# Antibody variants against Bromodomain-containing protein 2

Target, the bromo domain of human Bromodomain-containing protein 2: RVTNQLQYLHKVVMKALWKHQFAWPFRQPVDAVKLGLPDYHKIIKQPMDMGTIKRRLENNYYWAASECMQDFNTMFTNCYIYNKPTDDIVLMAQTLEKIFLQKVASM

Starting Fv (chains H: and L:, each numbered sequentially; target residues carry no prefix): VH: EVQLVQSGAEVKKPGASVKVSCKASGYTLDDYPIHWVRQAPGQGLEWIGGIAIILDKTFYRRKFQGRVTMTADTSTSTVYMELSSLRSEDTAVYYCARYTFPREPKDYWGQGTLVTVSS VL: DVQVTQSPSSLSASVGDRVTITCRSSESISKIYGIYLLSWYLHKPGKAPQLLIYEASKRASGVPDRFSGSGSGTDFTLTISSLQPEDFATYYCQQSSLSSSTFGQGTKVEIK

All structures and binding outcomes here were computed rather than measured.

## The third loops and the W24 surface

Variant 1 combined R to Y at position H:103, E to Q at H:104 and D to S at H:107, and binding was expected to decrease relative to its parent, the starting design. Tyrosine lay against W24 as arginine had. However, H:F101 shifted from F22 to W24 and two light-chain residues lost packing against D88, suggesting that the cost arose around the mutated sites.

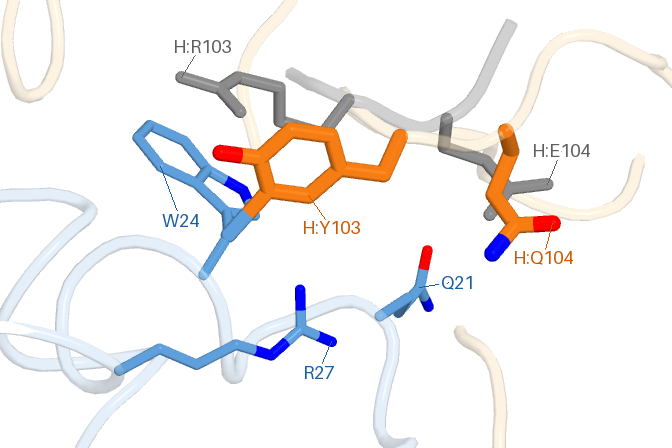
R to Y at H:103 and E to Q at H:104, with old side chains gray, new ones orange, and target Q21, W24 and R27 blue. Dashes in these pictures mark polar contacts in a single prediction; only those that persist from model to model count as bonds in the text.

After I to Q at position H:54, F to V at H:101 and E to N at H:104, variant 2 had lower predicted affinity. Glutamine hydrogen-bonded to H20 but gave up packing against K98 and I99. Valine touched Q21 in place of F22 and M92, so both sites probably buried less nonpolar surface.

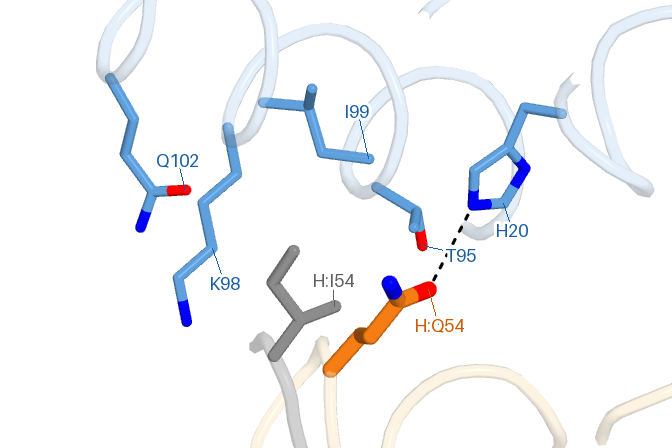
I to Q at H:54, with target H20, T95, K98 and I99.

Variant 3 took on F to K at position H:101, P to K at H:102, I to L at L:32 and L to R at L:98, and the modelled result was a large loss of binding. The original residues had covered F22, W24, L91 and M92. Three new positive charges plausibly suited that hydrophobic patch poorly, but the binder's placement was too uncertain to assign contacts.

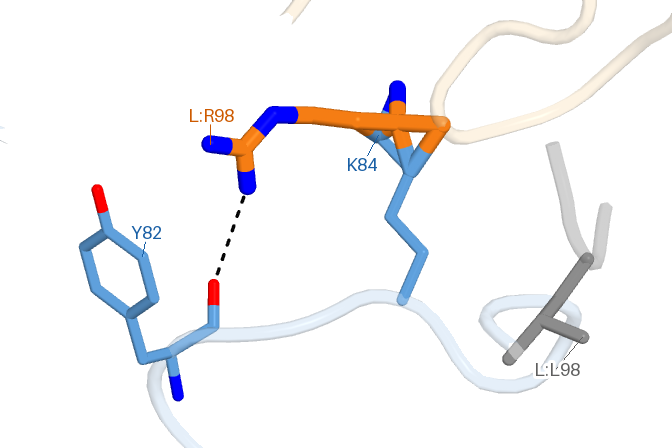
L to R at L:98, with the parent overlaid on the new pose and target Y82 and K84 drawn.

With R to T at position H:103, S to N at L:97 and L to R at L:98, variant 4 was expected to bind far more weakly. Again, no reliable pose emerged. Both this variant and the previous one put arginine where L:L98 had rested against F22, D88 and L91, making that mutation a suspect, though it was never tested alone.

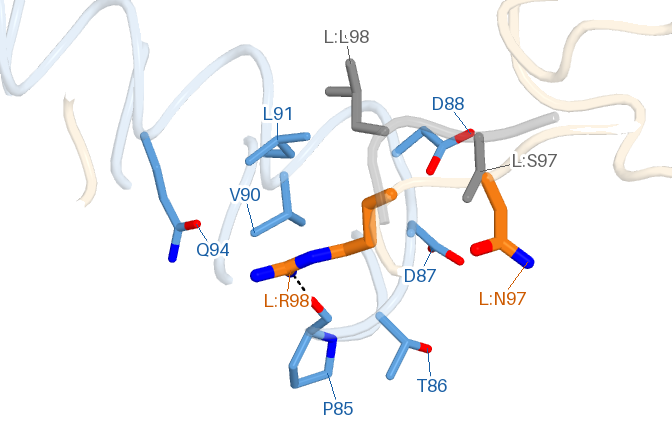
L to R at L:98 and S to N at L:97, with target T86, D88 and L91.

## CDR-L1, CDR-H2 and the helix from D88 to Q102

After I to L at position H:54, R to E at H:103, Y to W at L:33 and S to H at L:97, computed affinity was lower for variant 5. Glutamate formed a salt bridge with R27, and histidine hydrogen-bonded to D88. Lost packing may have outweighed these gains: tryptophan exchanged W24 for V30, H:L54 left T95, and H:F101 left M92.

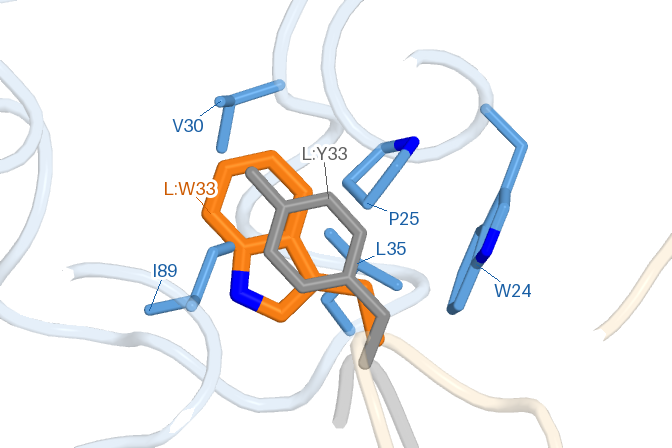
Y to W at L:33, with target W24, P25, V30, L35 and I89.

Variant 6 took on L to F at position H:29, A to L at H:52 and R to K at H:103, and the predicted result was a large improvement in binding. Leucine reached L91, where alanine had made no lasting contact. Nearby, H:L55 gained T95 and K98, and H:K57 hydrogen-bonded to Q94. Lysine kept the W24 contact and H:F29 stayed off the target, so a closer fit along the helix was the likeliest explanation. All three mutations were carried forward.

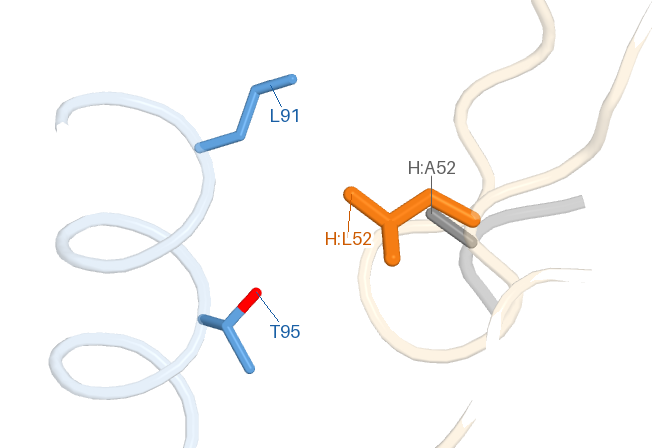
A to L at H:52, with target L91 and T95.

With D to Y at position H:31, I to D at H:54, K to V at H:103 and I to K at L:32, binding of variant 7 was expected to fall far below the new parent's. Tyrosine added contacts with H20 and I99, but aspartate lost T95 and I99, valine lost W24, and lysine lost W24, D88 and M92. Replacing two interface isoleucines with charged residues, which are costly to bury, probably contributed.

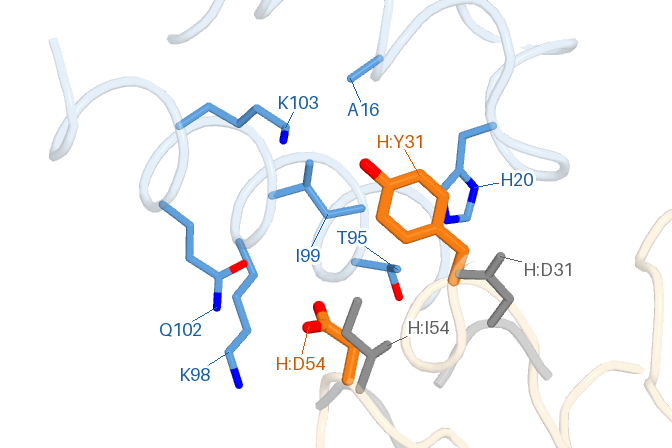
D to Y at H:31 and I to D at H:54, with target H20, T95, K98 and I99.

## CDR-H3 and CDR-L1 around W24 and P25

After F to W at position H:101, K to I at H:103 and I to V at L:32, variant 8 had lower modelled affinity. Tryptophan kept F22 and M92 while adding W24 and D88, and isoleucine added Q21. The shorter valine lost D88 and M92. That loss may have mattered, but the contacts did not clearly explain the decline.

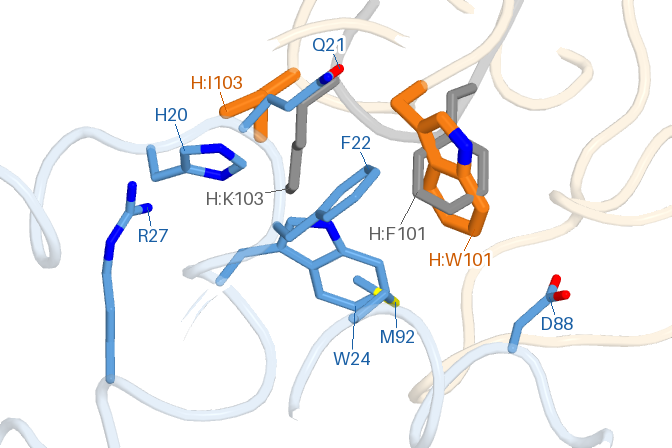
F to W at H:101 and K to I at H:103, with target Q21, F22, W24, D88 and M92.

Variant 9 took on E to Q at position H:104, Y to R at L:33 and A to G at L:60, giving a slight predicted improvement. Arginine's long side chain preserved tyrosine's packing against W24, P25 and L35 and its hydrogen bond to the P25 backbone. H:Q104 drew away from Q21, and L:G60 lay outside the interface. New backbone hydrogen bonds from H:F101 to Q21 and W24 perhaps offset packing lost at H:K103 and L:I32. This variant became the parent.

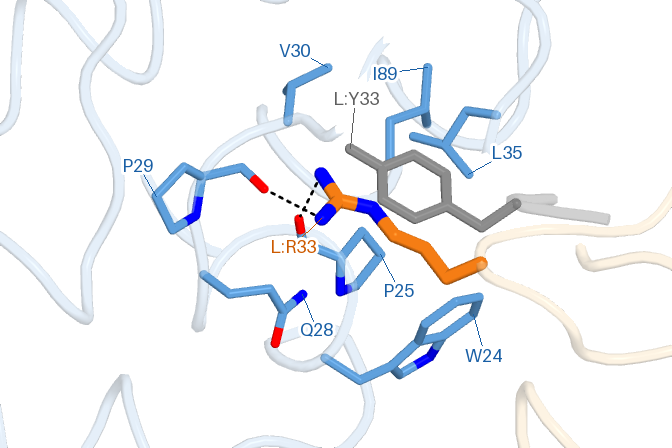
Y to R at L:33, with target W24, P25 and L35.

With I to L at position L:32, Y to P at L:36 and S to A at L:100, variant 10 was expected to bind about as well as the parent, which was retained. Leucine added M92 to its W24 contact, while the other two sites remained off the target. L:S97 and L:S99 lost hydrogen bonds to D88, possibly cancelling the gain.

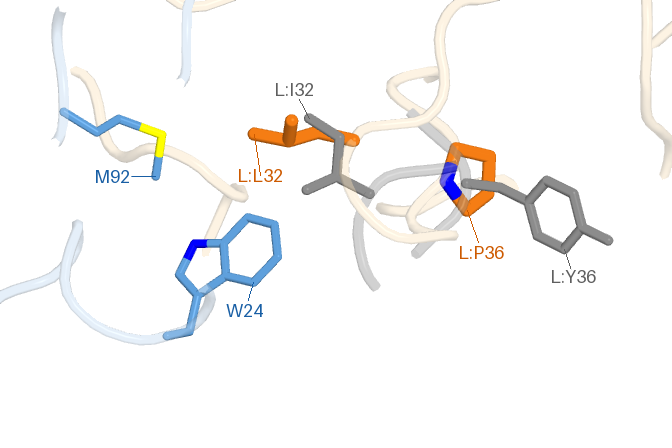
I to L at L:32 and Y to P at L:36, with target W24 and M92.

## The K98 end of the helix and CDR-L1

After D to T at position H:30, I to L at H:54, I to V at L:29 and I to L at L:32, predicted affinity was about the same, and variant 11 was not kept. L:L32 added I89 and M92, whereas H:L54 held K98 and I99 but lost T95. Light-chain hydrogen bonds to D88 also disappeared. Neither H:T30 nor L:V29 made a lasting contact.

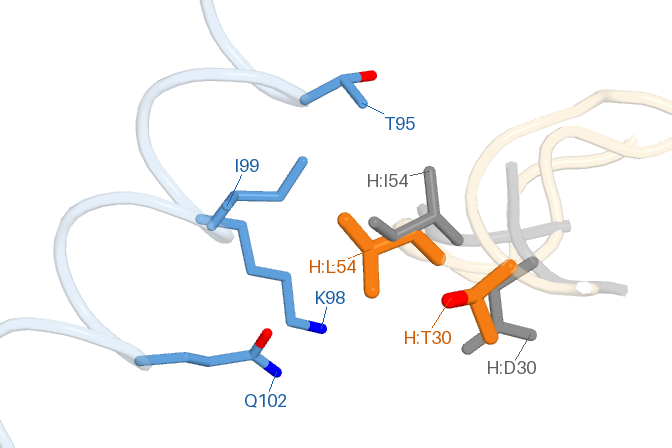
I to L at H:54 and D to T at H:30, with target T95, K98 and I99.

Variant 12 took on only I to L at position H:54, I to V at L:29 and I to L at L:32, and the computed result was a loss of binding. Here L:L32 touched only W24, H:L54 again lost T95, and H:L52 lost a contact with F22. The sole difference from variant 11 was at H:30, whose effect no direct contact explained.

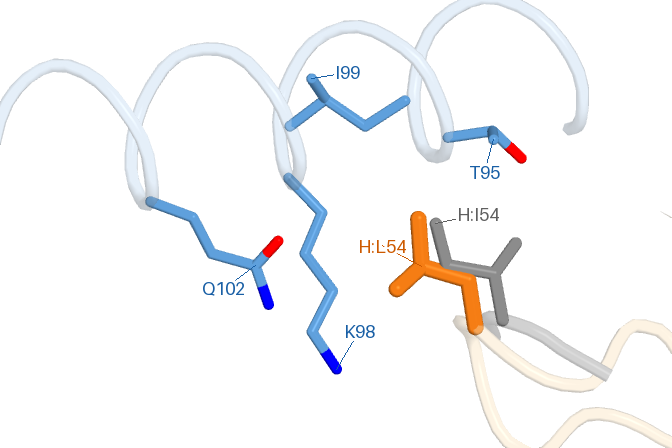
I to L at H:54, with target T95, K98, I99 and Q102.

With F to L at position H:29, K to R at H:106, I to L at L:32 and R to Y at L:33, binding of variant 13 was expected to stay roughly level, so the parent stood. L:L32 spread across W24, D88, I89 and M92. Tyrosine added I89 but lacked the hydrogen bond to P25. Neither heavy-chain site engaged the target, and the tolerated reversal at H:29 suggested that phenylalanine there was dispensable.

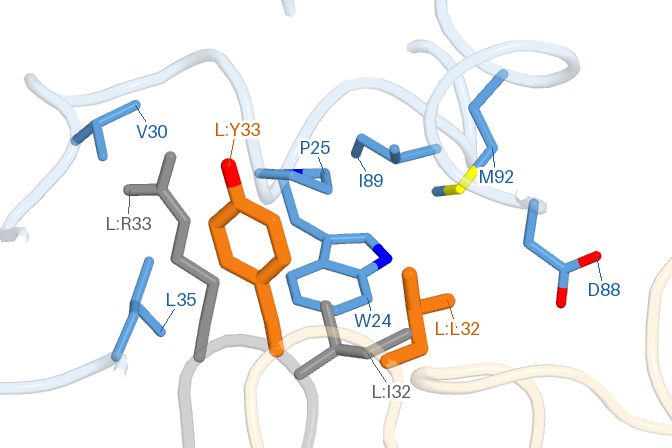
R to Y at L:33 and I to L at L:32, with target W24, P25, L35, I89 and M92.

After K to R at position H:103, I to L at L:32, R to Q at L:33 and L to V at L:37, modelled affinity was essentially unchanged, and variant 14 was set aside. L:L32 again packed broadly, while glutamine covered W24, P25, L35 and I89 without the P25 hydrogen bond. H:R103 reached W24 but sat near the like-charged R27, a possible penalty. L:V37 had no stable contact.

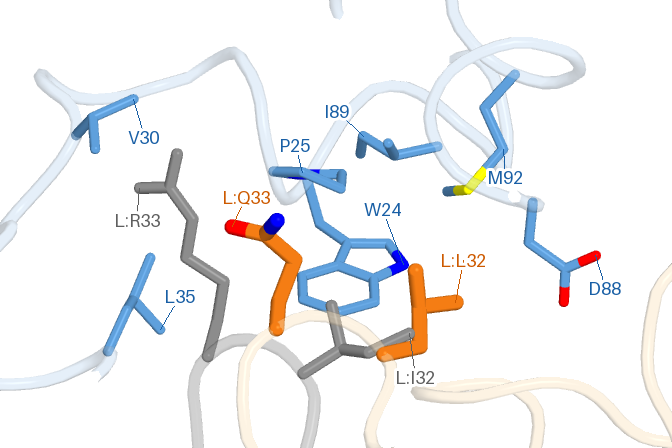
R to Q at L:33 and I to L at L:32, with target W24, P25, L35, I89 and M92.

Variant 15 took on I to L at position H:54, Y to L at H:99, I to L at L:32 and S to G at L:96, and the predicted result was improved binding. L:L32 added D88, I89 and M92, H:L54 lost T95, H:D31 hydrogen-bonded to H20, and H:K103 regained W24. The same two isoleucine replacements had brought no gain in variants 11 and 12. H:L99 and L:G96, neither in steady contact with the target, may therefore have helped by reshaping the loops. All four mutations entered the parent.

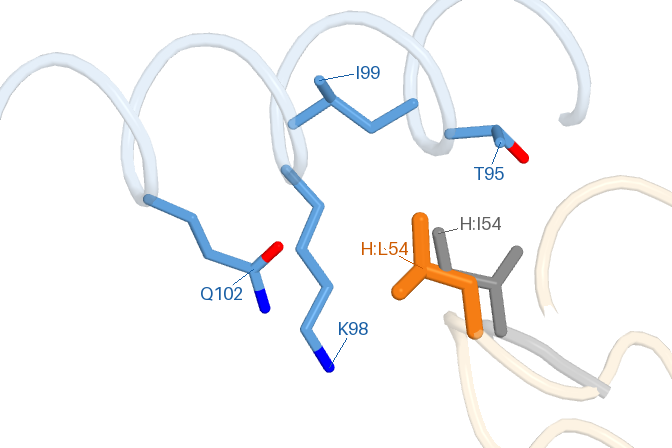
I to L at H:54, with target T95, K98, I99 and Q102.

With I to V at position L:29, S to K at L:30 and L to F at L:38, variant 16 was expected to bind about as well as the parent and was not adopted. None of these sites engaged the target before or after. Hydrogen bonds from H:D31 to H20 and from L:R33 to P25 disappeared without evident cost.

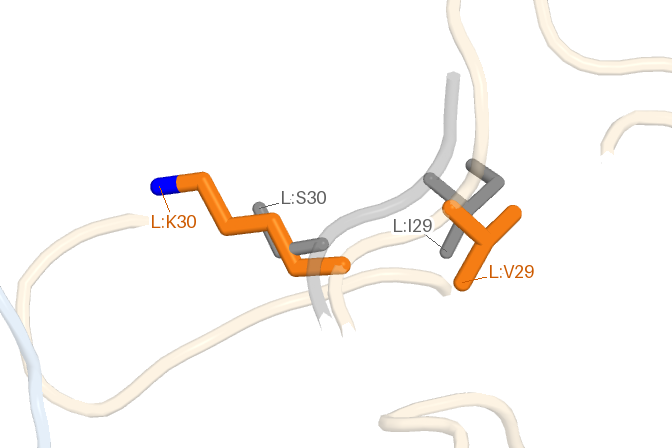
I to V at L:29 and S to K at L:30, with no target residue close enough to draw.

## The whole interface

Variant 15 was the best overall, with a confidently modelled interface and predicted binding far better than the starting design's.

Final sequence: VH: EVQLVQSGAEVKKPGASVKVSCKASGYTFDDYPIHWVRQAPGQGLEWIGGILILLDKTFYRRKFQGRVTMTADTSTSTVYMELSSLRSEDTAVYYCARLTFPKQPKDYWGQGTLVTVSS VL: DVQVTQSPSSLSASVGDRVTITCRSSESISKLRGIYLLSWYLHKPGKAPQLLIYEASKRGSGVPDRFSGSGSGTDFTLTISSLQPEDFATYYCQQGSLSSSTFGQGTKVEIK

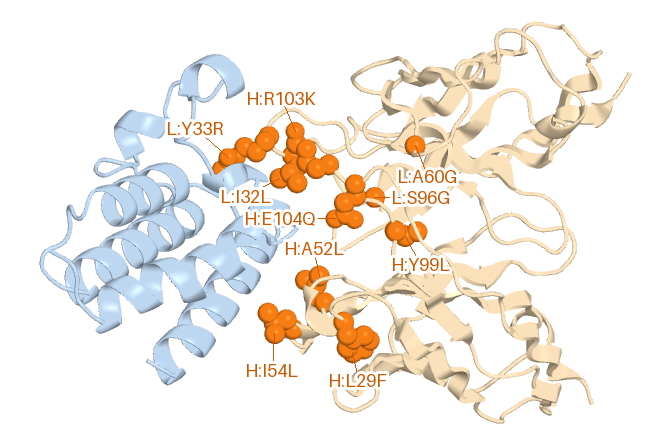
The final complex, with the target pale blue, the binder pale orange and side chains that differ from the start as orange spheres.

The predictions favored hydrophobic coverage of F22, W24 and the helix bearing L91, M92 and I99. Leucine at H:52 accompanied the largest gain, although no variant isolated it. The other main supports were phenylalanine at H:101, leucine at H:55 and L:98, proline at H:102, and leucine or isoleucine at H:54 and L:32. Position L:33 accepted arginine, tyrosine or glutamine, each long enough to span W24, P25 and L35, while H:103 accepted lysine or arginine beside W24.

The predictions disfavored variants that put charge at H:54, H:101, H:102, L:32 or L:98, or made H:101 smaller or larger. New hydrogen bonds or a salt bridge did not rescue predicted binding in variants 2 and 5, where hydrophobic packing was lost.